The target was the tyrosine-protein phosphatase domain of the probable dual specificity protein phosphatase DDB_G0283417 from Dictyostelium discoideum.

Target sequence: NNNYESINLYIGSQDAAFNKLDLQLKNIKSILNVGIGINNLFTKENSDINDGFIINYCNVEIFDDVNFNIIEKFDKCFEFIDSNIGGVENNGILVHCNAGVSRSATILISYLMKKLKIPLSLSLEILKSSRPQCKPNQGFLKQLEIFEKELLF

Starting minibinder, 71 residues: MKELIEKLKEILKKNGTKDADLKLTLFIKPESDDKNTYYELIVEFDNGAKMIFRLYKSGKVELFYEPSPNQ

In silico complex, binder last:
């Protein structure tokens, strides 16, 4: 199909976000950092010590807490992911938190639900097939169920 | 959808995934009124095998499996 836009979506822990060689091999140009207390290593300000390697960052601090309102953060996260679709071919975006199991998983699950109009159950299974340790906390799961109803499939 | 989830689980058993850095490739077609328009979501395993989801505006979902090129 010659009339499509693409993006490669990656999920990981903070270790994935720090691994320059792996980011380069995957052609990751953008990182959505949804963790707490995690530095952005490959900024423009640090480009000299990183041989000119620069990542486009978006930081959305999310606590891995059953009571944290994660739905409130979805729109900002979705806008950043969508802004990276198209442009340079085969570009990748990494969505990460501290451990890559709850917060970043919840953001990607919700993104797939909205973007692709698929139910929570399918989106969750897609993520788990690719990263079995993905396990949104129980509060996030309840919020994903609420989000599913708001999408009106 | 239950049938799709069961097929997904069978493919996962065959291939497994590595920890940390999985790849999800999303191909997005331009918006169309044609009910045959679909989005592709590609999940690529470390050995090069792929699951390919075709997601139609009608709600139809198709799942294809491409084995590793080294098989």
């Amino acid at each position: 199909n010659n009339n499509y836009e693409s993006i490669n979506l990656y999920i990981g822990s903070q270790d994935a976000a720090f691994n320059k060689l792996d980011l380069q091999l995957k052609n990751i140009k953008s990182i959505l950092n949804v963790g707490i207390g995690i530095n952005n290593l490959f900024t423009k300000e640090n480009s000299d010590i990183n041989d000119g390697f620069i990542i486009n960052y978006c930081n959305v601090e999310i606590f891995d807490d059953v009571n944290f309102n994660i739905i409130e953060k979805f729109d900002k996260c979705f806008e950043f992911i969508d802004s990276n679709i198209g442009g340079v071919e085969n570009n990748g975006i990494l969505v990460h938190c501290n451990a890559g199991v709850s917060r970043s998983a919840t953001i990607l699950i919700s993104y797939l639900m909205k973007k692709l109009k698929i139910p929570l159950s399918l989106s969750l299974e897609i993520l788990k097939s690719s990263r079995p340790q993905c396990k949104p906390n129980q509060g996030f799961l309840k919020q994903l169920e609420i989000f599913e109803k708001e999408l009106l499939f | 959808m239950k049938e799709l989830i069961e097929k997904l689980k069978e493919i996962l058993k065959k291939n497994g995934t590595k920890d940390a850095d999985l790849k999800l490739t999303l191909f997005i077609k331009p918006e169309s009124d044609d009910k045959n328009t679909y989005y592709e979501l590609i999940v690529e395993f470390d050995n090069g095998a792929k699951m390919i989801f075709r997601l139609y505006k009608s709600g139809k979902v198709e799942l294809f499996y491409e084995p590793s090129p080294n098989q």

All structures, and all gains, losses and neutral effects described here, were computed rather than measured.

In the Asp21Gln variant, predicted recognition of the target was about equal to that of the starting design. The aspartate, in a binder loop, had formed a salt bridge with target Lys26 while lying near the like charge of target Asp22. Glutamine instead rested against target Tyr10 and hydrogen-bonded to it. Losing both an attraction and a repulsion while adding a polar contact may have evened out. The starting design remained the reference, the best design so far and the basis for the next step.

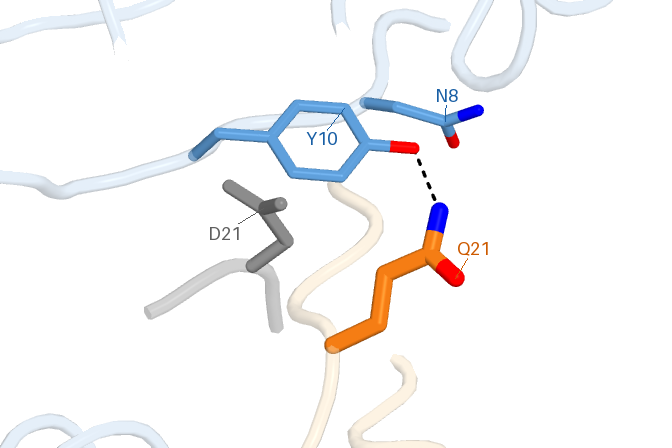
Asp21Gln near target Asn8 and Tyr10, with the old binder laid onto the new pose, the old side chain in gray, the new one in orange and target residues in blue. Throughout, dashed lines are the polar contacts of just the one model drawn; only those that persist from model to model count as bonds in the text.

Once Lys29Pro was made, the modelled interaction with the target was greatly strengthened. The loop lysine had only grazed target Tyr4, whereas proline packed against it. Binder Pro30 also came to lie on Tyr4 and binder Tyr38 gained a backbone hydrogen bond to it, although binder Leu24 lost its packing on target Leu9. Proline restricts the backbone, and two in a row probably held the loop in a shape that suited the aromatic ring. This variant became the reference.

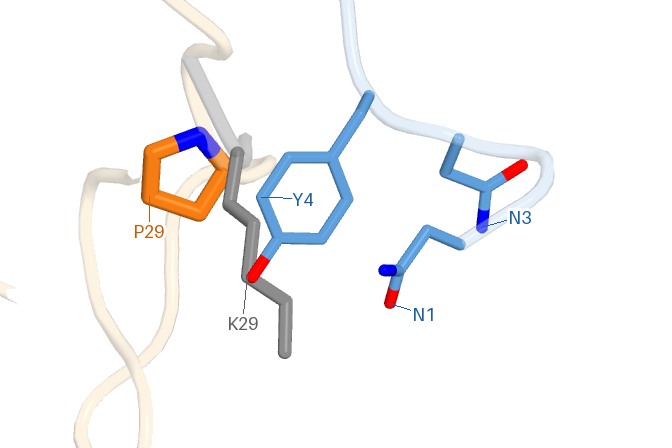
Lys29Pro with target Asn1, Asn3 and Tyr4.

The predicted effect of Phe27Tyr on binding was neutral. In the binder's first strand, both rings lay against target Tyr4 and Ser6. The added hydroxyl gained no new partner, and phenylalanine was retained.

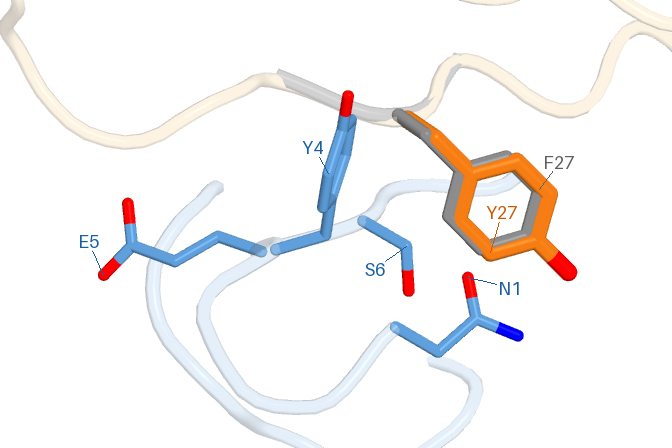
Phe27Tyr beside target Tyr4, Glu5 and Ser6.

In the Tyr38Glu variant, computed recognition was far poorer than in the reference. The tyrosine, in the binder's second strand, had hydrogen-bonded through its backbone to target Tyr4. The variant could not be placed reliably on the target, so its contacts could not explain the loss. Exchanging an aromatic residue well suited to strands for a charged one may have unsettled this part of the binder. The edit was dropped.

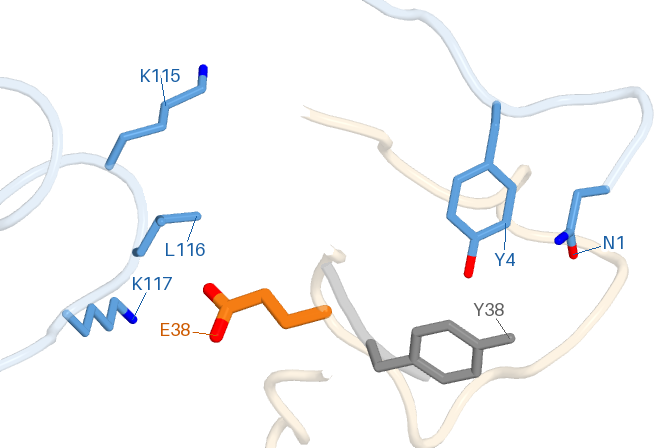
Tyr38Glu laid onto the earlier design's pose, with target Tyr4, Lys115, Leu116 and Lys117.

With Leu8Ile in place, the interaction was predicted to be stronger. Both side chains packed against target Glu125 from the binder's first helix, but binder Ile5 and Lys9 now made contacts with that glutamate that the reference lacked. Isoleucine branches closer to the backbone, which may have let the two helices sit together more snugly. The edit was carried forward with Lys29Pro.

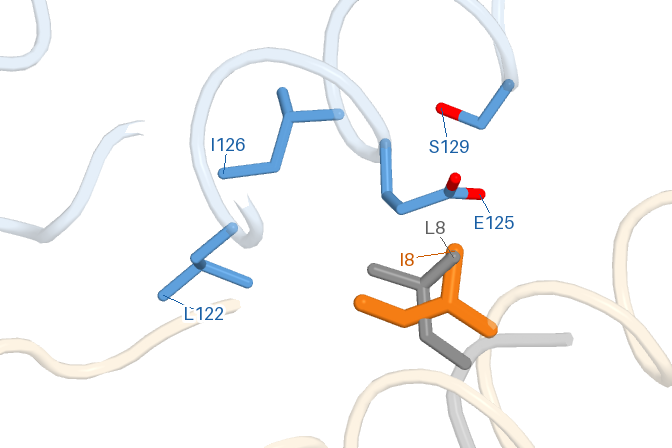
Leu8Ile facing target Leu122, Glu125, Ile126 and Ser129.

The binding prediction for Phe27Val was essentially no change. Valine still touched target Tyr4 but no longer reached target Ser6. Elsewhere, binder Leu41 gained contact with target Leu112, and binder Tyr38 lost its hydrogen bond to target Tyr4. A small, strand-favoring side chain apparently served about as well as the ring, and the reference stood.

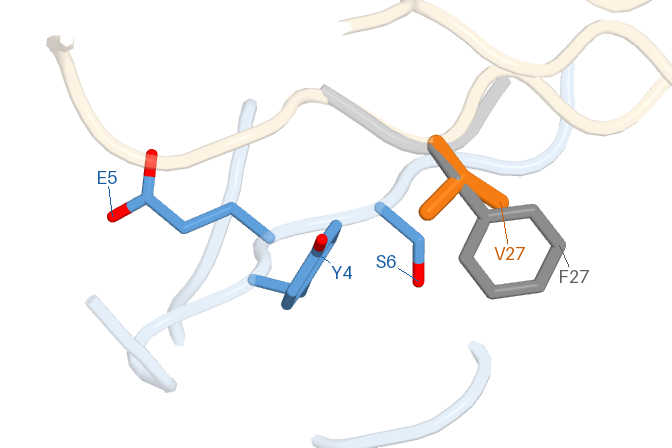
Phe27Val with target Tyr4, Glu5 and Ser6.

The Tyr39Val variant was predicted to recognize the target less well than the reference. From the binder's second strand, tyrosine had spanned target Lys115 and Leu116, while valine reached only Leu116. Binder Pro30 and Tyr38 lost their contacts with target Tyr4, as did binder Ile8 with target Glu125. New packing of binder Leu24 on target Leu112 and binder Leu26 on target Leu9 did not compensate. The reach of the larger side chain seemed to matter, and tyrosine stayed.

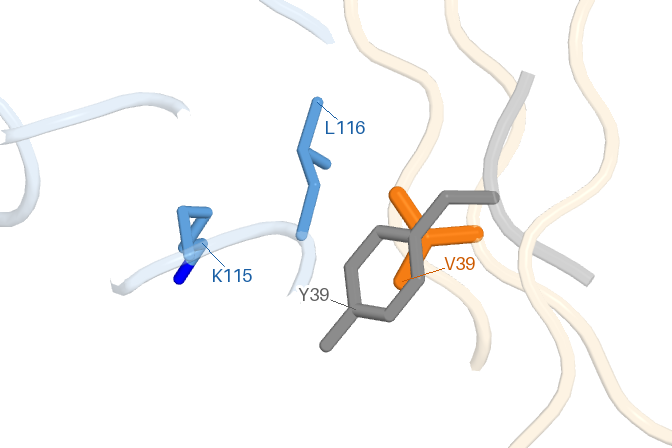
Tyr39Val next to target Lys115 and Leu116.

Once Pro30Asn was introduced, the computed interaction was weakened. The loop proline had rested on target Asn3 and Tyr4. Asparagine kept the contact with Asn3 and hydrogen-bonded to its backbone, but the packing on Tyr4 disappeared, along with the bond from binder Tyr38 to that residue. Hydrogen bonds at an exposed site compete with water, and here they probably did not repay the loss of proline's rigidity and packing. The edit was not kept.

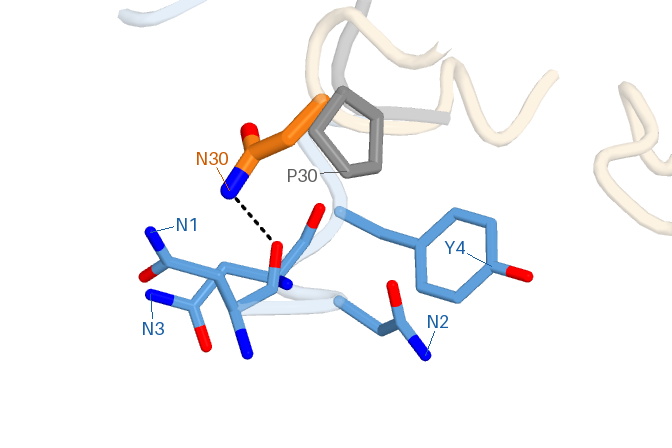
Pro30Asn with target Asn1, Asn2, Asn3 and Tyr4.

For Met51Ala, the computed verdict on binding was no appreciable change. Methionine, in the binder's third strand, had only brushed target Ser129, and alanine made no lasting contact with the target. The long side chain appeared to contribute little, and the reference was unchanged.

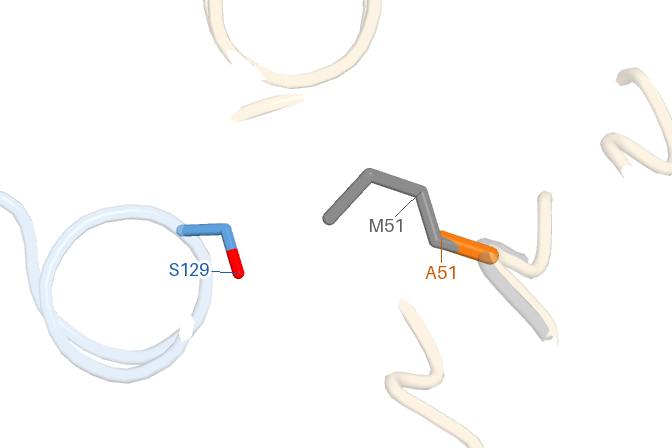
Met51Ala and target Ser129.

In the Met51Leu variant, modelled recognition fell below that of the reference. Leucine likewise had no stable target contact. In the binder's helix, Leu4 lost target Leu122 and Ile8 lost target Glu125, while in its sheet Leu24 gained target Ile126 and Leu55 gained target Ile118. Since alanine had been tolerated, the likelier cause was that branched leucine shifted the packing within the binder. Methionine was retained.

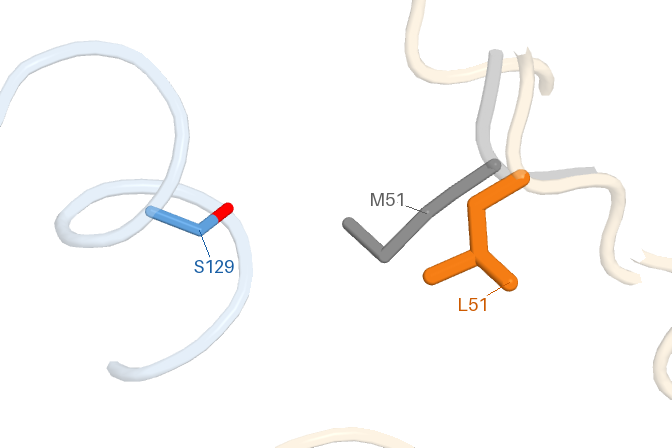
Met51Leu and target Ser129.

After Leu55Ile was made, the predicted interaction was strengthened. In the reference, this third-strand leucine had packed only on target Leu116. Isoleucine covered both target Leu116 and Ile118, and binder Val61 gained contact with target Leu122. Its shape and its preference for strands plausibly seated the sheet better on this hydrophobic patch. The variant became the reference, keeping Lys29Pro and Leu8Ile.

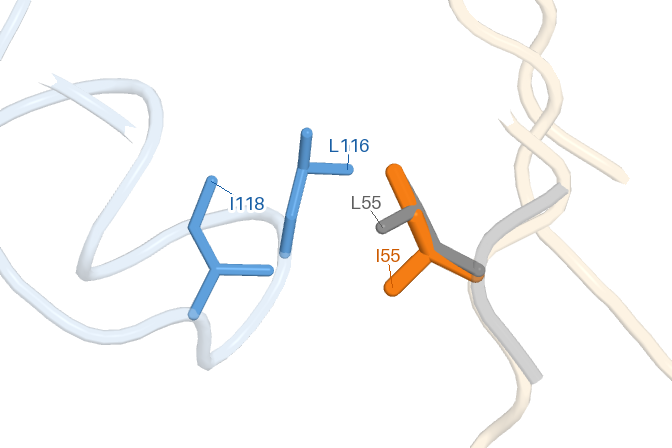
Leu55Ile against target Leu116 and Ile118.

The binding prediction for Pro29Tyr was a loss. Tyrosine still lay against target Tyr4, but binder Tyr38 no longer hydrogen-bonded to that residue. Binder Leu26 also parted from target Leu116, and binder Ile28 from target Lys115. Together with the poorer result for lysine, this suggested that proline helped by shaping the loop, beyond simply touching the target. Proline was kept.

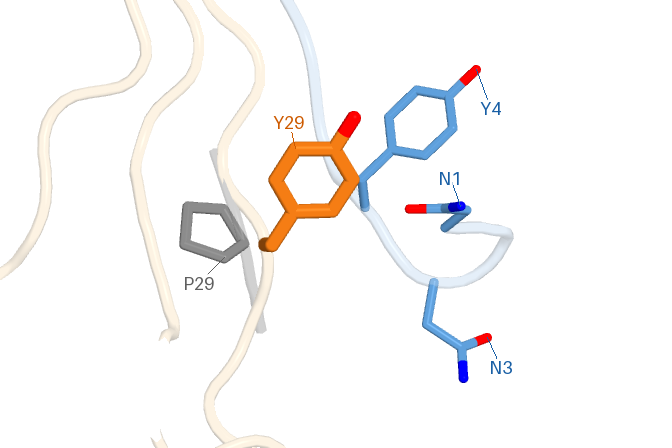
Pro29Tyr with target Asn1, Asn3 and Tyr4.

In the Asp19Ser variant, expected recognition roughly matched that of the reference. The loop aspartate had been in only marginal contact with target Gln133, and serine found no consistent partner. Binder Asp21 lost a salt bridge with target Arg131, and binder Lys23 lost its packing on target Asn8, which implied that these contacts carried little weight. The step left the reference as it was.

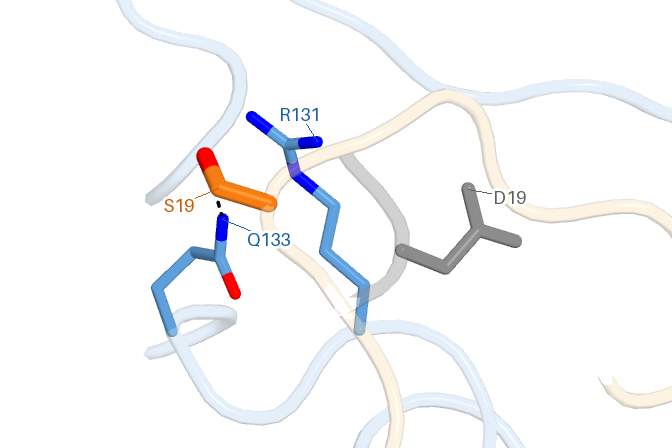
Asp19Ser near target Arg131 and Gln133, with the old binder laid onto the new pose.

Once Tyr38Arg was made, the modelled interaction was undermined. Arginine preserved the backbone hydrogen bond to target Tyr4, but binder Ile28 lost contact with target Lys115. Replacements of either charge had now fared worse, so the aromatic side chain may have supported the local structure in a way the target contacts did not reveal. Tyrosine remained.

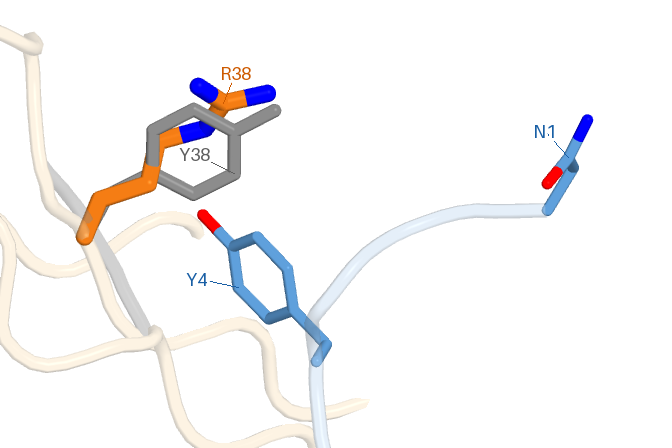
Tyr38Arg with target Asn1 and Tyr4.

The computed effect of Phe27Leu on binding was neutral. Leucine packed on target Tyr4 and Ser6 just as phenylalanine had. As with tyrosine and valine, a moderate amount of nonpolar surface seemed sufficient here, and the edit was not carried forward.

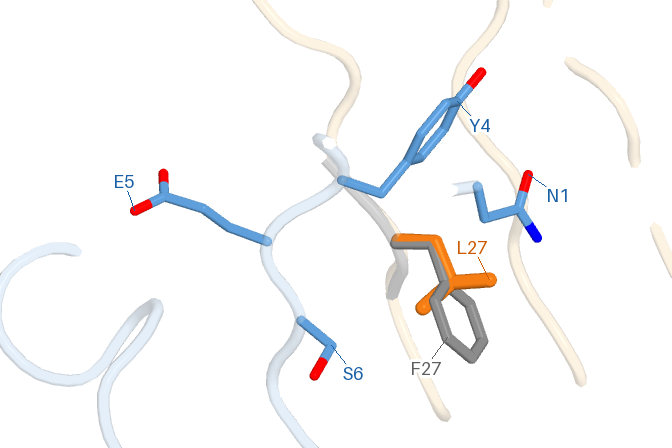
Phe27Leu beside target Tyr4, Glu5 and Ser6.

In the Leu12Arg variant, predicted recognition was improved over the reference. Leucine, in the binder's first helix, had touched only target Ser129. Arginine formed a salt bridge with target Glu125, hydrogen-bonded to that residue's backbone and to Ser129, and lay along target Lys128 and Ser129. A long side chain ending in a positively charged hydrogen-bond donor probably matched this polar face of the target helix better. The edit was kept.

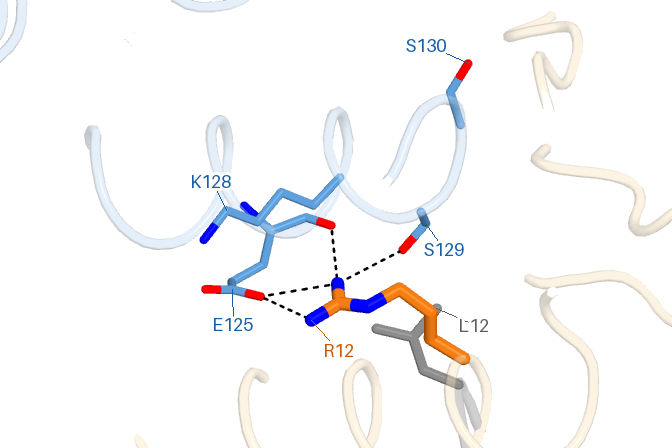
Leu12Arg with target Glu125, Lys128, Ser129 and Ser130.

The best design overall combined Leu8Ile, Leu12Arg, Lys29Pro and Leu55Ile. It ranked far above the starting design in predicted binding, and its interface was modelled with confidence.

Final sequence: MKELIEKIKEIRKKNGTKDADLKLTLFIPPESDDKNTYYELIVEFDNGAKMIFRIYKSGKVELFYEPSPNQ

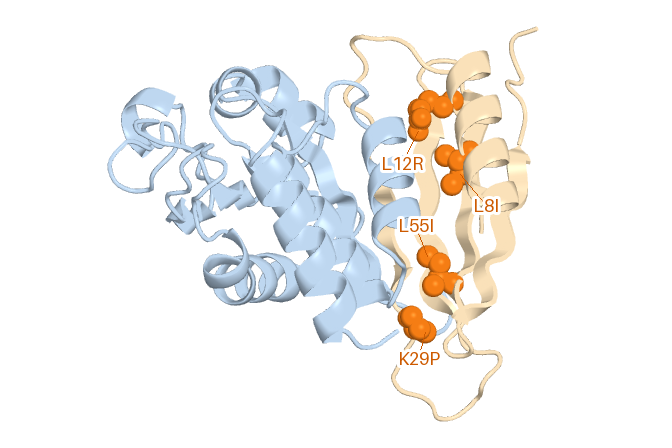
The whole final complex, with the target in pale blue, the binder in pale orange and the side chains that differ from the start as orange spheres.

Taken together, the predictions favored a binder whose first strand paired with the target's, through backbone bonds from binder Leu24, Leu26 and Ile28 to target Leu9, Ile7 and Glu5. Around target Tyr4, they favored prolines at binder positions 29 and 30 and tyrosine at 38. The patch formed by target Lys115, Leu116 and Ile118 was best served by a large aromatic residue at binder position 39 and isoleucine at 55. Opposite target Glu125 and Ser129, the preferred binder helix carried isoleucine at 8 for packing and arginine at 12 for charge pairing and hydrogen bonds.

Binder positions 19, 21 and 27 tolerated the replacements tried, and position 51 tolerated alanine. The predictions argued against replacing either loop proline, shrinking position 39 to valine, placing leucine at 51, or putting a charged residue at 38, especially glutamate.